Designing a minibinder for acyl carrier protein

The target is acyl carrier protein: MSDTEERVKKIIVEHLGVDADKVVQNASFIDDLGADSLDTVELVMAFEEEFGIEIPDDAAETIFTVNDAVKFIDKASS

The starting binder is: SERERIIEEIIEYIEEIIEDTEEFIEDVEEYIRLVREGADREEIKEALDRVRISDFRILLKLARIERLLRQL

Computed backbone of the complex, before any changes:
Amino acid sequence: MSDTEERVKKIIVEHLGVDADKVVQNASFIDDLGADSLDTVELVMAFEEEFGIEIPDDAAETIFTVNDAVKFIDKASS
Amino acid sequence: SERERIIEEIIEYIEEIIEDTEEFIEDVEEYIRLVREGADREEIKEALDRVRISDFRILLKLARIERLLRQL
């Protein structure tokens, strides 16, 4: 597990209060982890703060899973 | 000034939210129509997913506005 993925997973577990075992690469925040739309907004903003990046609103609309977040963050950080 | 720039950005987000709200209404109305008609499960799920995305769009912009207000 990459450093980015580990940090993303930690944020998700803390915010949603779910078991770390459920936070797999392709798990949907809403469909699989029980997030509502406000939770997902808060996740996006938490990712921005943790990684010191800005996620454009139209990119944020496409971030539904751990893998989506990690891919965007790795690209934005390079 | 930076203060004026922040205010302009907030107003721009508000204008976008107005447009997003119109789309949100359309998405909600379509979802309701499909449920009332007894559309298949996949059609209803797709419509609900569009409602969720429209909701997210508005919520994110409101959160962005909140962040900007703190800078004033």

Every structure and binding outcome described here is computed, and none has been measured.

The first step, Phe56Ile + Ala63Trp, gives a poorer predicted binder than the starting design. Both positions lie on the binder's second helix. Phe56 rests against target Thr40, Val41, Ala60 and Glu61, whereas isoleucine keeps only Thr40 of these and meets target Ser37 and Phe64. Trp63 adds target Leu38 and Val41 to alanine's contact with Met45. Losing the broad phenyl ring may outweigh that gain, though the two effects cannot be separated.

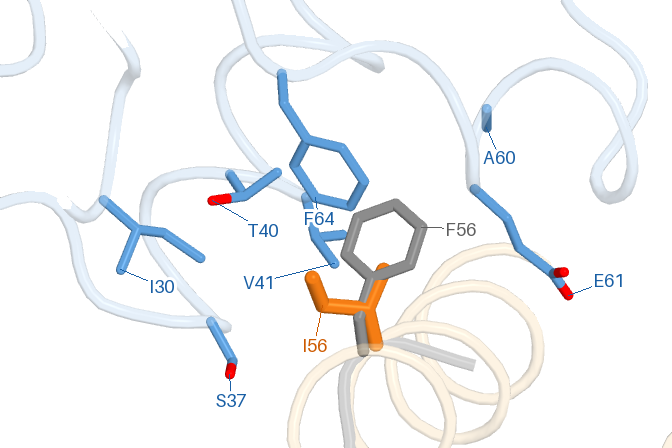
Phe56Ile near target Thr40, Val41, Ala60 and Glu61, with the old side chain gray, the new one orange and target residues blue. The close-ups each come from a single predicted structure, whose polar contacts are dashed; the text goes by what most predictions agree on, which may be fewer bonds.

Ala63Glu + Arg67Ser is expected to hurt. Glu63 lies against target Val41 and Met45, while Ser67 gives up arginine's glancing contact with Met45. A carboxylate is probably costly on this nonpolar patch, and the starting design remains the current lead.

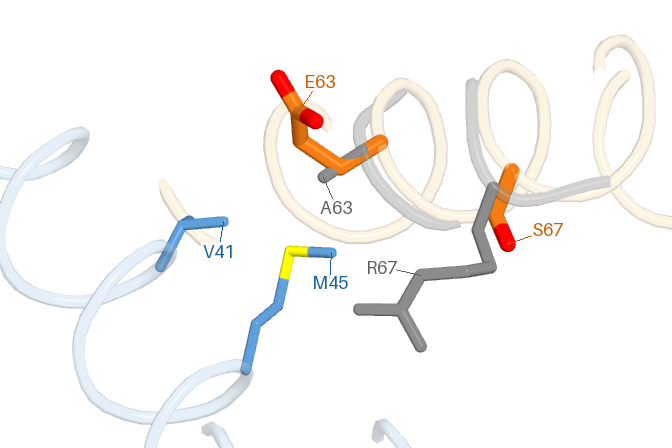
Ala63Glu + Arg67Ser beside target Val41 and Met45.

With Tyr13Leu + Phe56Val, predicted binding is greatly reduced. Position 13, on the binder's first helix, only grazes target Asp57 either way. Val56 touches target Ser37 and Thr40 but no longer reaches Val41, Ala60 or Glu61, making this shortened side chain the likelier cause.

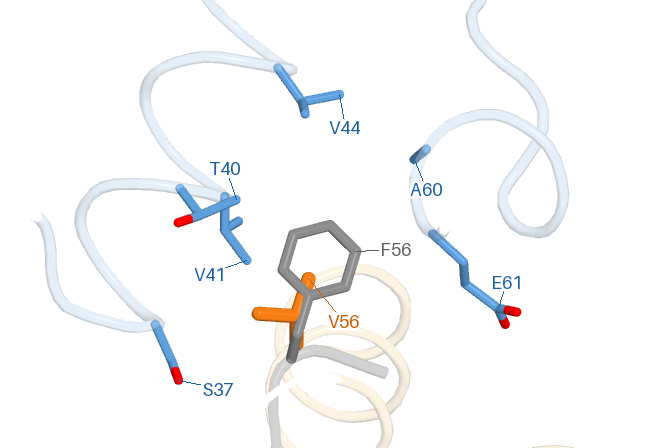
Phe56Val among target Ser37, Thr40, Val41, Ala60 and Glu61.

Phe56Gly + Arg57Tyr is predicted to be strongly deleterious. It removes both the phenyl ring and the charge that pairs with target Glu61, and glycine tends to destabilize helices. The binder cannot be placed reliably on the target, so there are no new contacts to interpret.

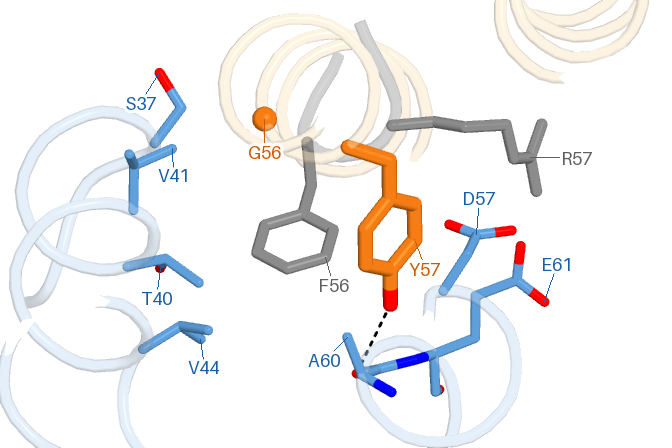
Phe56Gly + Arg57Tyr with target Thr40, Val41, Ala60 and Glu61.

Ile53Asn + Arg57Glu is expected to reduce affinity. Asn53 loses isoleucine's light contact with target Glu61. Binder residue 57 still lies against that glutamate, but the salt bridge becomes a meeting of two negative charges, which presumably repel.

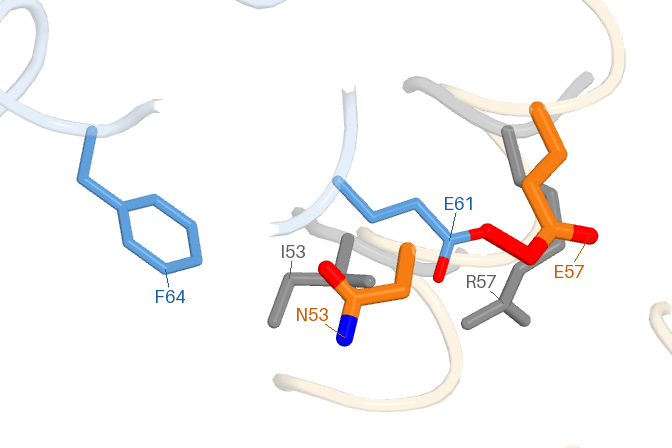
Ile53Asn + Arg57Glu near target Glu61 and Phe64.

Ile53Val + Asp55Lys makes a poorer predicted binder. Valine brushes target Glu61 much as isoleucine does. The clearer difference is at binder position 55, where lysine touches target Ser37 without aspartate's hydrogen bond and may be too long or unsuitably charged.

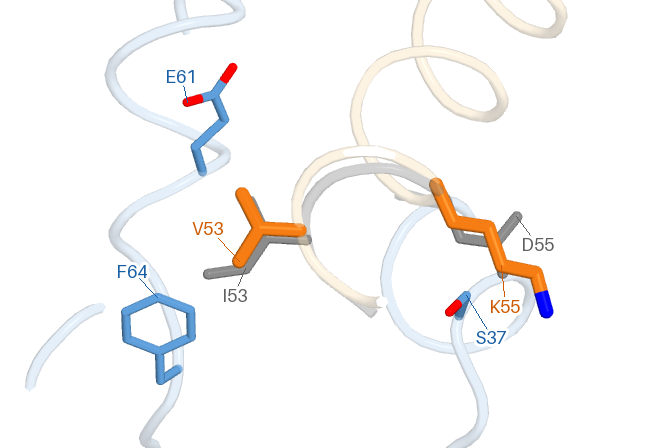
Ile53Val + Asp55Lys with target Ser37, Glu61 and Phe64.

Glu23Asp + Glu37Ala + Ile53Leu improves predicted binding, and all three mutations pass into the current lead. Binder positions 23 and 37, on the first helix, make no lasting target contact. Leu53 settles against target Glu61, and binder Arg52 gains a backbone hydrogen bond to target Ser37. Leucine branches farther from the backbone than isoleucine and suits helices better, which may help, although its contribution is not isolated.

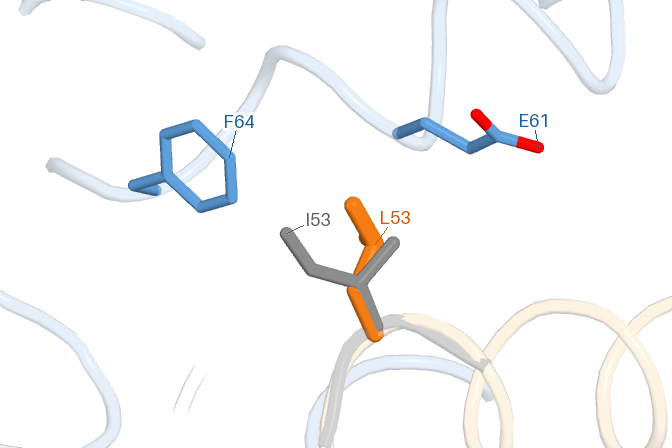
Ile53Leu beside target Glu61 and Phe64.

Arg52His + Leu62Ala is predicted to be beneficial, and both mutations join the current lead. His52 keeps arginine's contact with target Ile30 and the backbone hydrogen bond to Ser37, while binder position 62 stays off the interface. Elsewhere, binder Tyr13 gains a hydrogen bond to target Asp57, and binder Asp55 loses its bond to target Ser37. This exchange does not clearly explain the improvement.

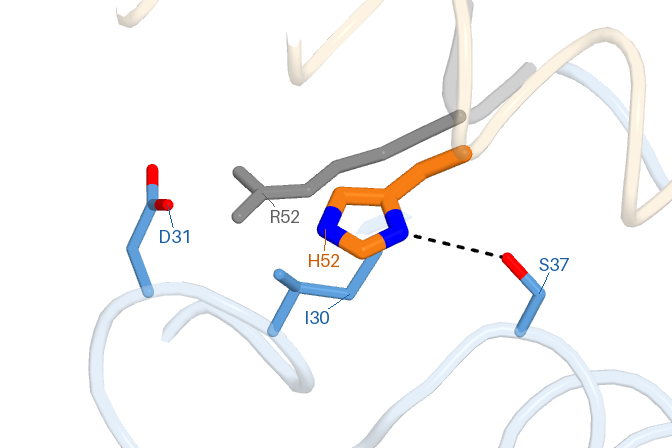
Arg52His near target Ile30, Asp31 and Ser37.

Ala37Glu + Arg41Glu + Asp55Leu gives a much poorer predicted binder than the current lead. Binder positions 37 and 41 stay clear of the target, and Leu55 loses contact with target Ser37. The binder also loses the Tyr13 hydrogen bond and a salt bridge from its Lys45 to target Asp31. Leucine may suit the polar serine poorly, and the more negative net charge may be unwelcome on this acidic target.

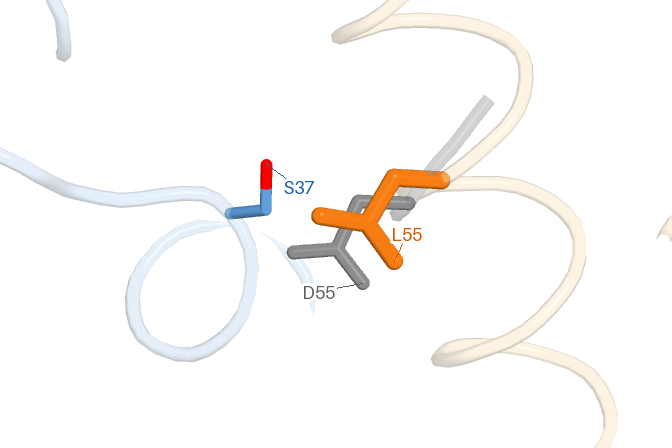
Asp55Leu with target Ser37.

Predicted binding is reduced by Glu15Arg + Phe24Tyr + Asp40Glu. None of these positions, in the binder's first helix and a loop, holds a target contact before or after. Binder Asp55 regains its hydrogen bond, but Tyr13 loses its own and His52 leaves target Ile30. The effect appears indirect, with no evident cause.

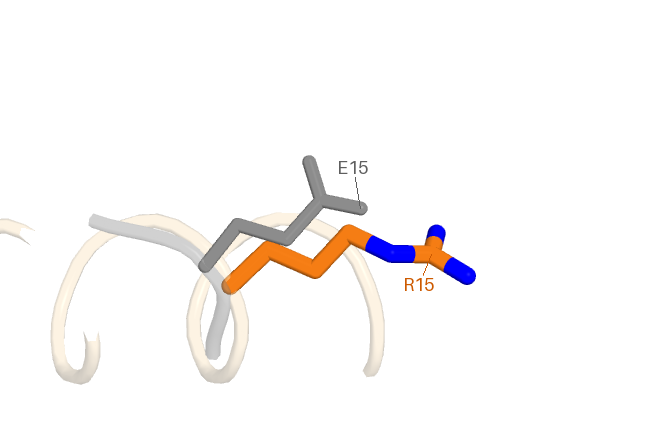
Glu15Arg, with no target residue near enough to show.

Lys45Arg + His52Arg + Asp55Glu is expected to hurt. Arg45 keeps the positive charge but loses the salt bridge to target Asp31, and in this setting Arg52 only skims target Ile30 and Ser37. Glu55 does hydrogen bond to Ser37, apparently without making up the difference. Binder Tyr13 also loses its bond, and Phe56 loses a contact it has with target Val44 in the current lead.

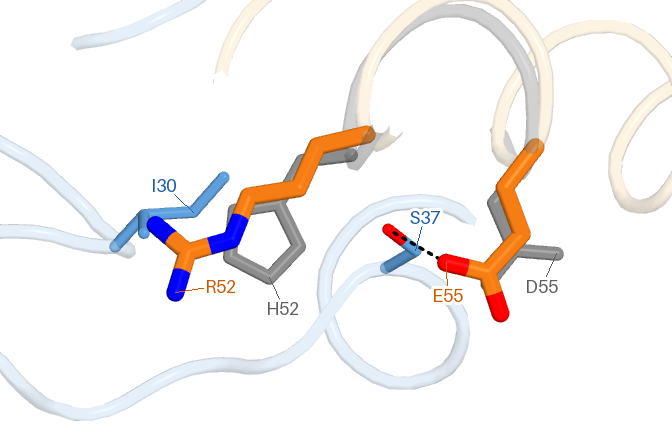
His52Arg + Asp55Glu beside target Ile30 and Ser37.

Lys45Asn + Leu53Ser + Arg67Leu is expected to reduce affinity sharply. Asn45 and Leu67 give up salt bridges to target Asp31 and Glu48, respectively. Ser53 falls short of target Glu61, and binder Arg57 loses its salt bridge there too. Leucine's new contact with target Met45 seems small compensation for the lost charge pairing.

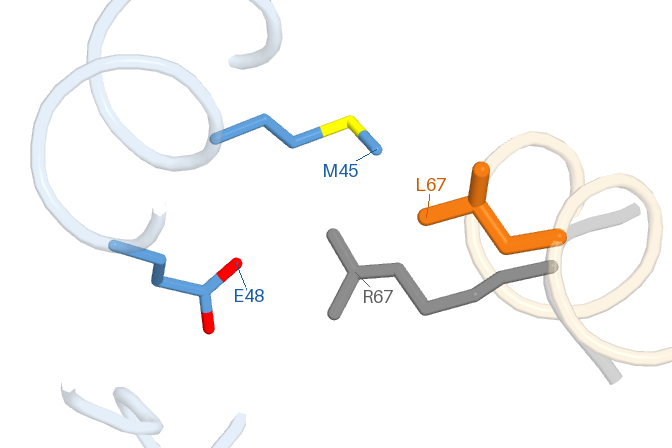
Arg67Leu near target Met45 and Glu48.

Lys45Phe + His52Ser + Lys61Met is predicted to be highly deleterious. Phe45 cannot pair with target Asp31, and Ser52 leaves target Ile30 and scarcely meets Ser37. Met61, like lysine, only grazes target Asp57, while binder Phe56 slips off target Val44. Thinner packing and the removal of two positive charges could both contribute.

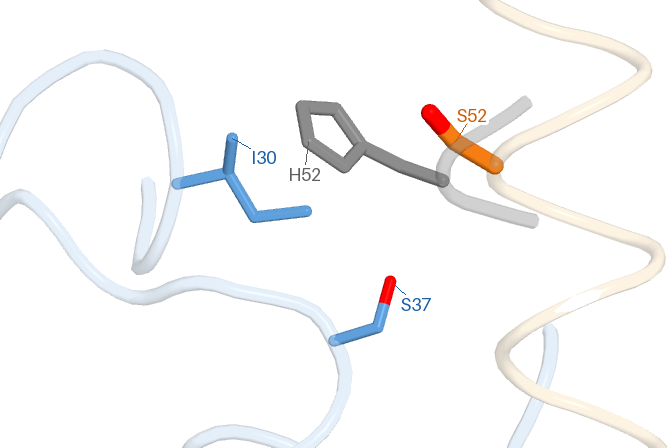
His52Ser with target Ile30 and Ser37.

The step to His52Phe + Asp55Asn + Leu60Tyr yields a poorer predicted binder. The first two mutations preserve their contacts. Tyr60 keeps leucine's partners, target Val41 and Asp57, adds Val44 and Ala60, and hydrogen bonds to target Glu48 and the Ile55 backbone. However, binder Phe56 loses target Val44, and binder Arg64 trades its salt bridge with target Asp57 for one with Glu54. The larger ring may gain its contacts at its neighbors' expense.

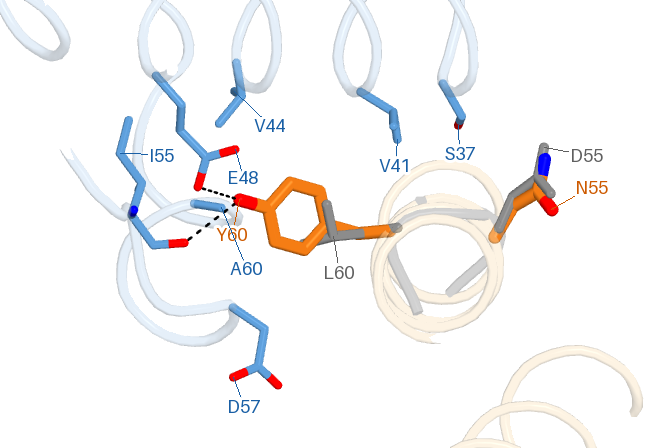
Asp55Asn + Leu60Tyr among target Ser37, Val44, Glu48, Ile55 and Asp57.

Predicted binding is much reduced with Phe56Tyr + Leu59Phe + Lys61His. Tyr56 hydrogen bonds to the backbone of target Ala60 but loses Val44, Phe59 keeps target Ser37 but loses Leu38, and His61 remains peripheral. Binder His52 and Ala63 also part from target Ile30 and Met45, respectively, suggesting that the added bulk disturbs how the whole helix sits.

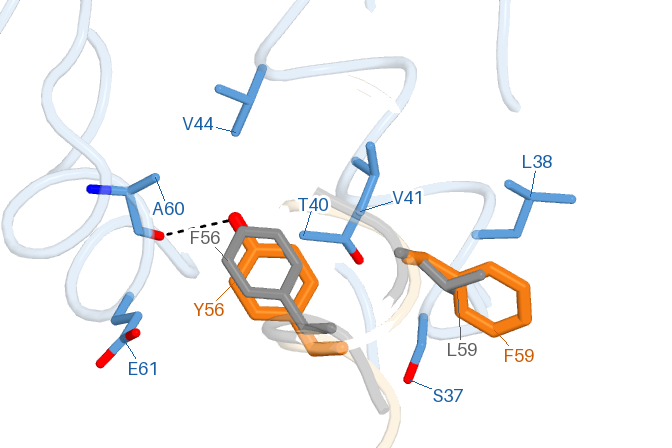
Phe56Tyr + Leu59Phe near target Ser37, Leu38, Val44 and Ala60.

His52Ser + Leu60Ala is expected to hurt considerably. Ser52 retains the backbone hydrogen bond to target Ser37 but loses Ile30, and Ala60 hardly reaches target Val41 and Asp57. The binder's Tyr13 bond and the contact of its Phe56 with target Val44 also go. Both small side chains probably leave hydrophobic surface uncovered.

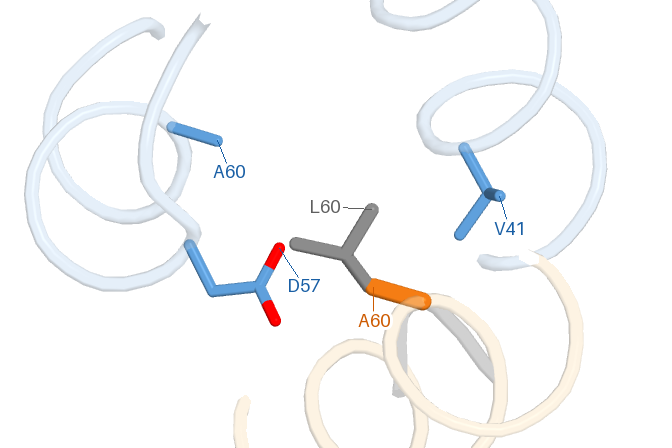
Leu60Ala beside target Val41, Asp57 and Ala60.

Arg57Lys + Leu60His + Arg64Met produces a far poorer predicted binder. Lys57 preserves the salt bridge to target Glu61. His60 keeps leucine's contacts and hydrogen bonds to target Asp57, which now pairs with binder Lys61 and loses its bond to binder Tyr13. Met64, however, abandons arginine's salt bridges to target Glu48 and Asp57 and its hydrogen bond to the Ile55 backbone. That network is plausibly the main loss, though a polar histidine against target Val41 may also cost something.

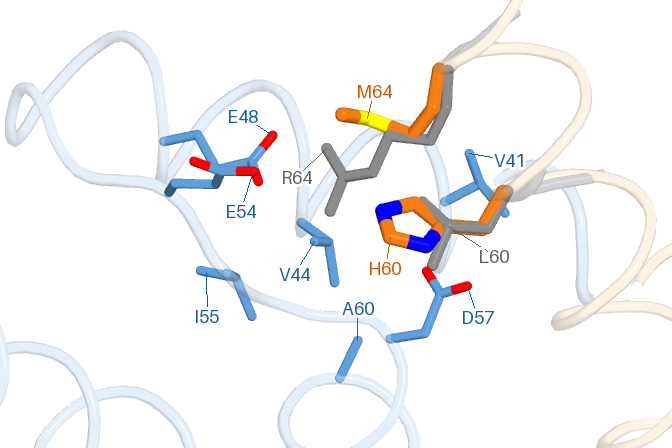
Leu60His + Arg64Met among target Val41, Glu48, Ile55 and Asp57.

Arg64Lys + Arg67Tyr is predicted to be strongly deleterious. Lys64 keeps the same partners as arginine, while Tyr67 loses the salt bridge to target Glu48. The contacts do not fully account for so large a drop, although lysine's amine may bridge several acceptors less well than arginine's broad guanidinium group.

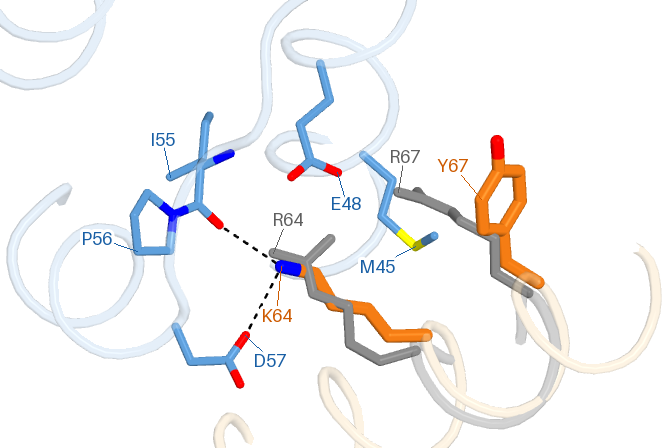
Arg64Lys + Arg67Tyr with target Met45, Glu48, Ile55 and Asp57.

The best design overall carries Glu23Asp + Glu37Ala + Arg52His + Ile53Leu + Leu62Ala. It is a better predicted binder than the start, with a confidently modelled interface, and its sequence is: SERERIIEEIIEYIEEIIEDTEDFIEDVEEYIRLVRAGADREEIKEALDRVHLSDFRILLKAARIERLLRQL

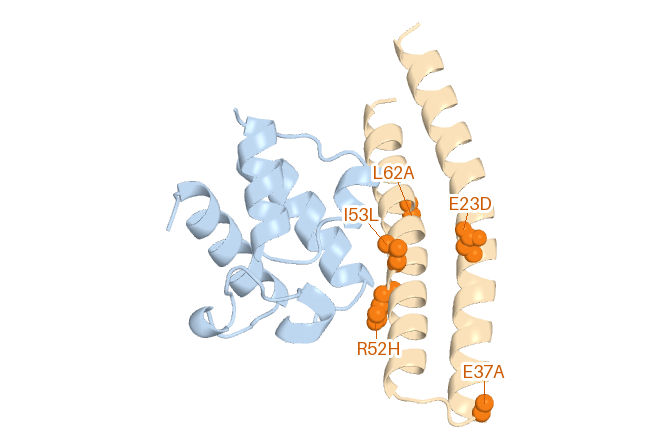
The whole final complex, with the target pale blue, the binder pale orange and the side chains that differ from the start as orange spheres.

For this target, the predictions favor a helix with a closely fitted hydrophobic center and positive charges around it, though each preference is inferred from combined mutations. The center is binder Phe56 over target Thr40, Val41, Val44, Ala60 and Glu61, supported by binder Leu59, Leu60 and the small Ala63. Beside it, the favored design sets Leu53 against target Glu61, His52 against target Ile30 and Ser37, and the short, polar Asp55 against that same serine. Binder Lys45 pairs with target Asp31, binder Arg57 with target Glu61, and binder Arg64 and Arg67 with target Glu48. Arg64 also holds target Asp57 and the Ile55 backbone, and binder Tyr13 reaches that aspartate from the first helix.

The predictions argue against shrinking binder residues 56 or 60, adding bulk at 56, 59, 60 or 63, placing acids at 57 or 63, and removing the basic side chains that meet the target's carboxylates. Even exchanges between lysine and arginine appear only in poorer predicted binders, and extra hydrogen bonds offer no assurance of better predicted binding when the surrounding packing or charge pairs are lost.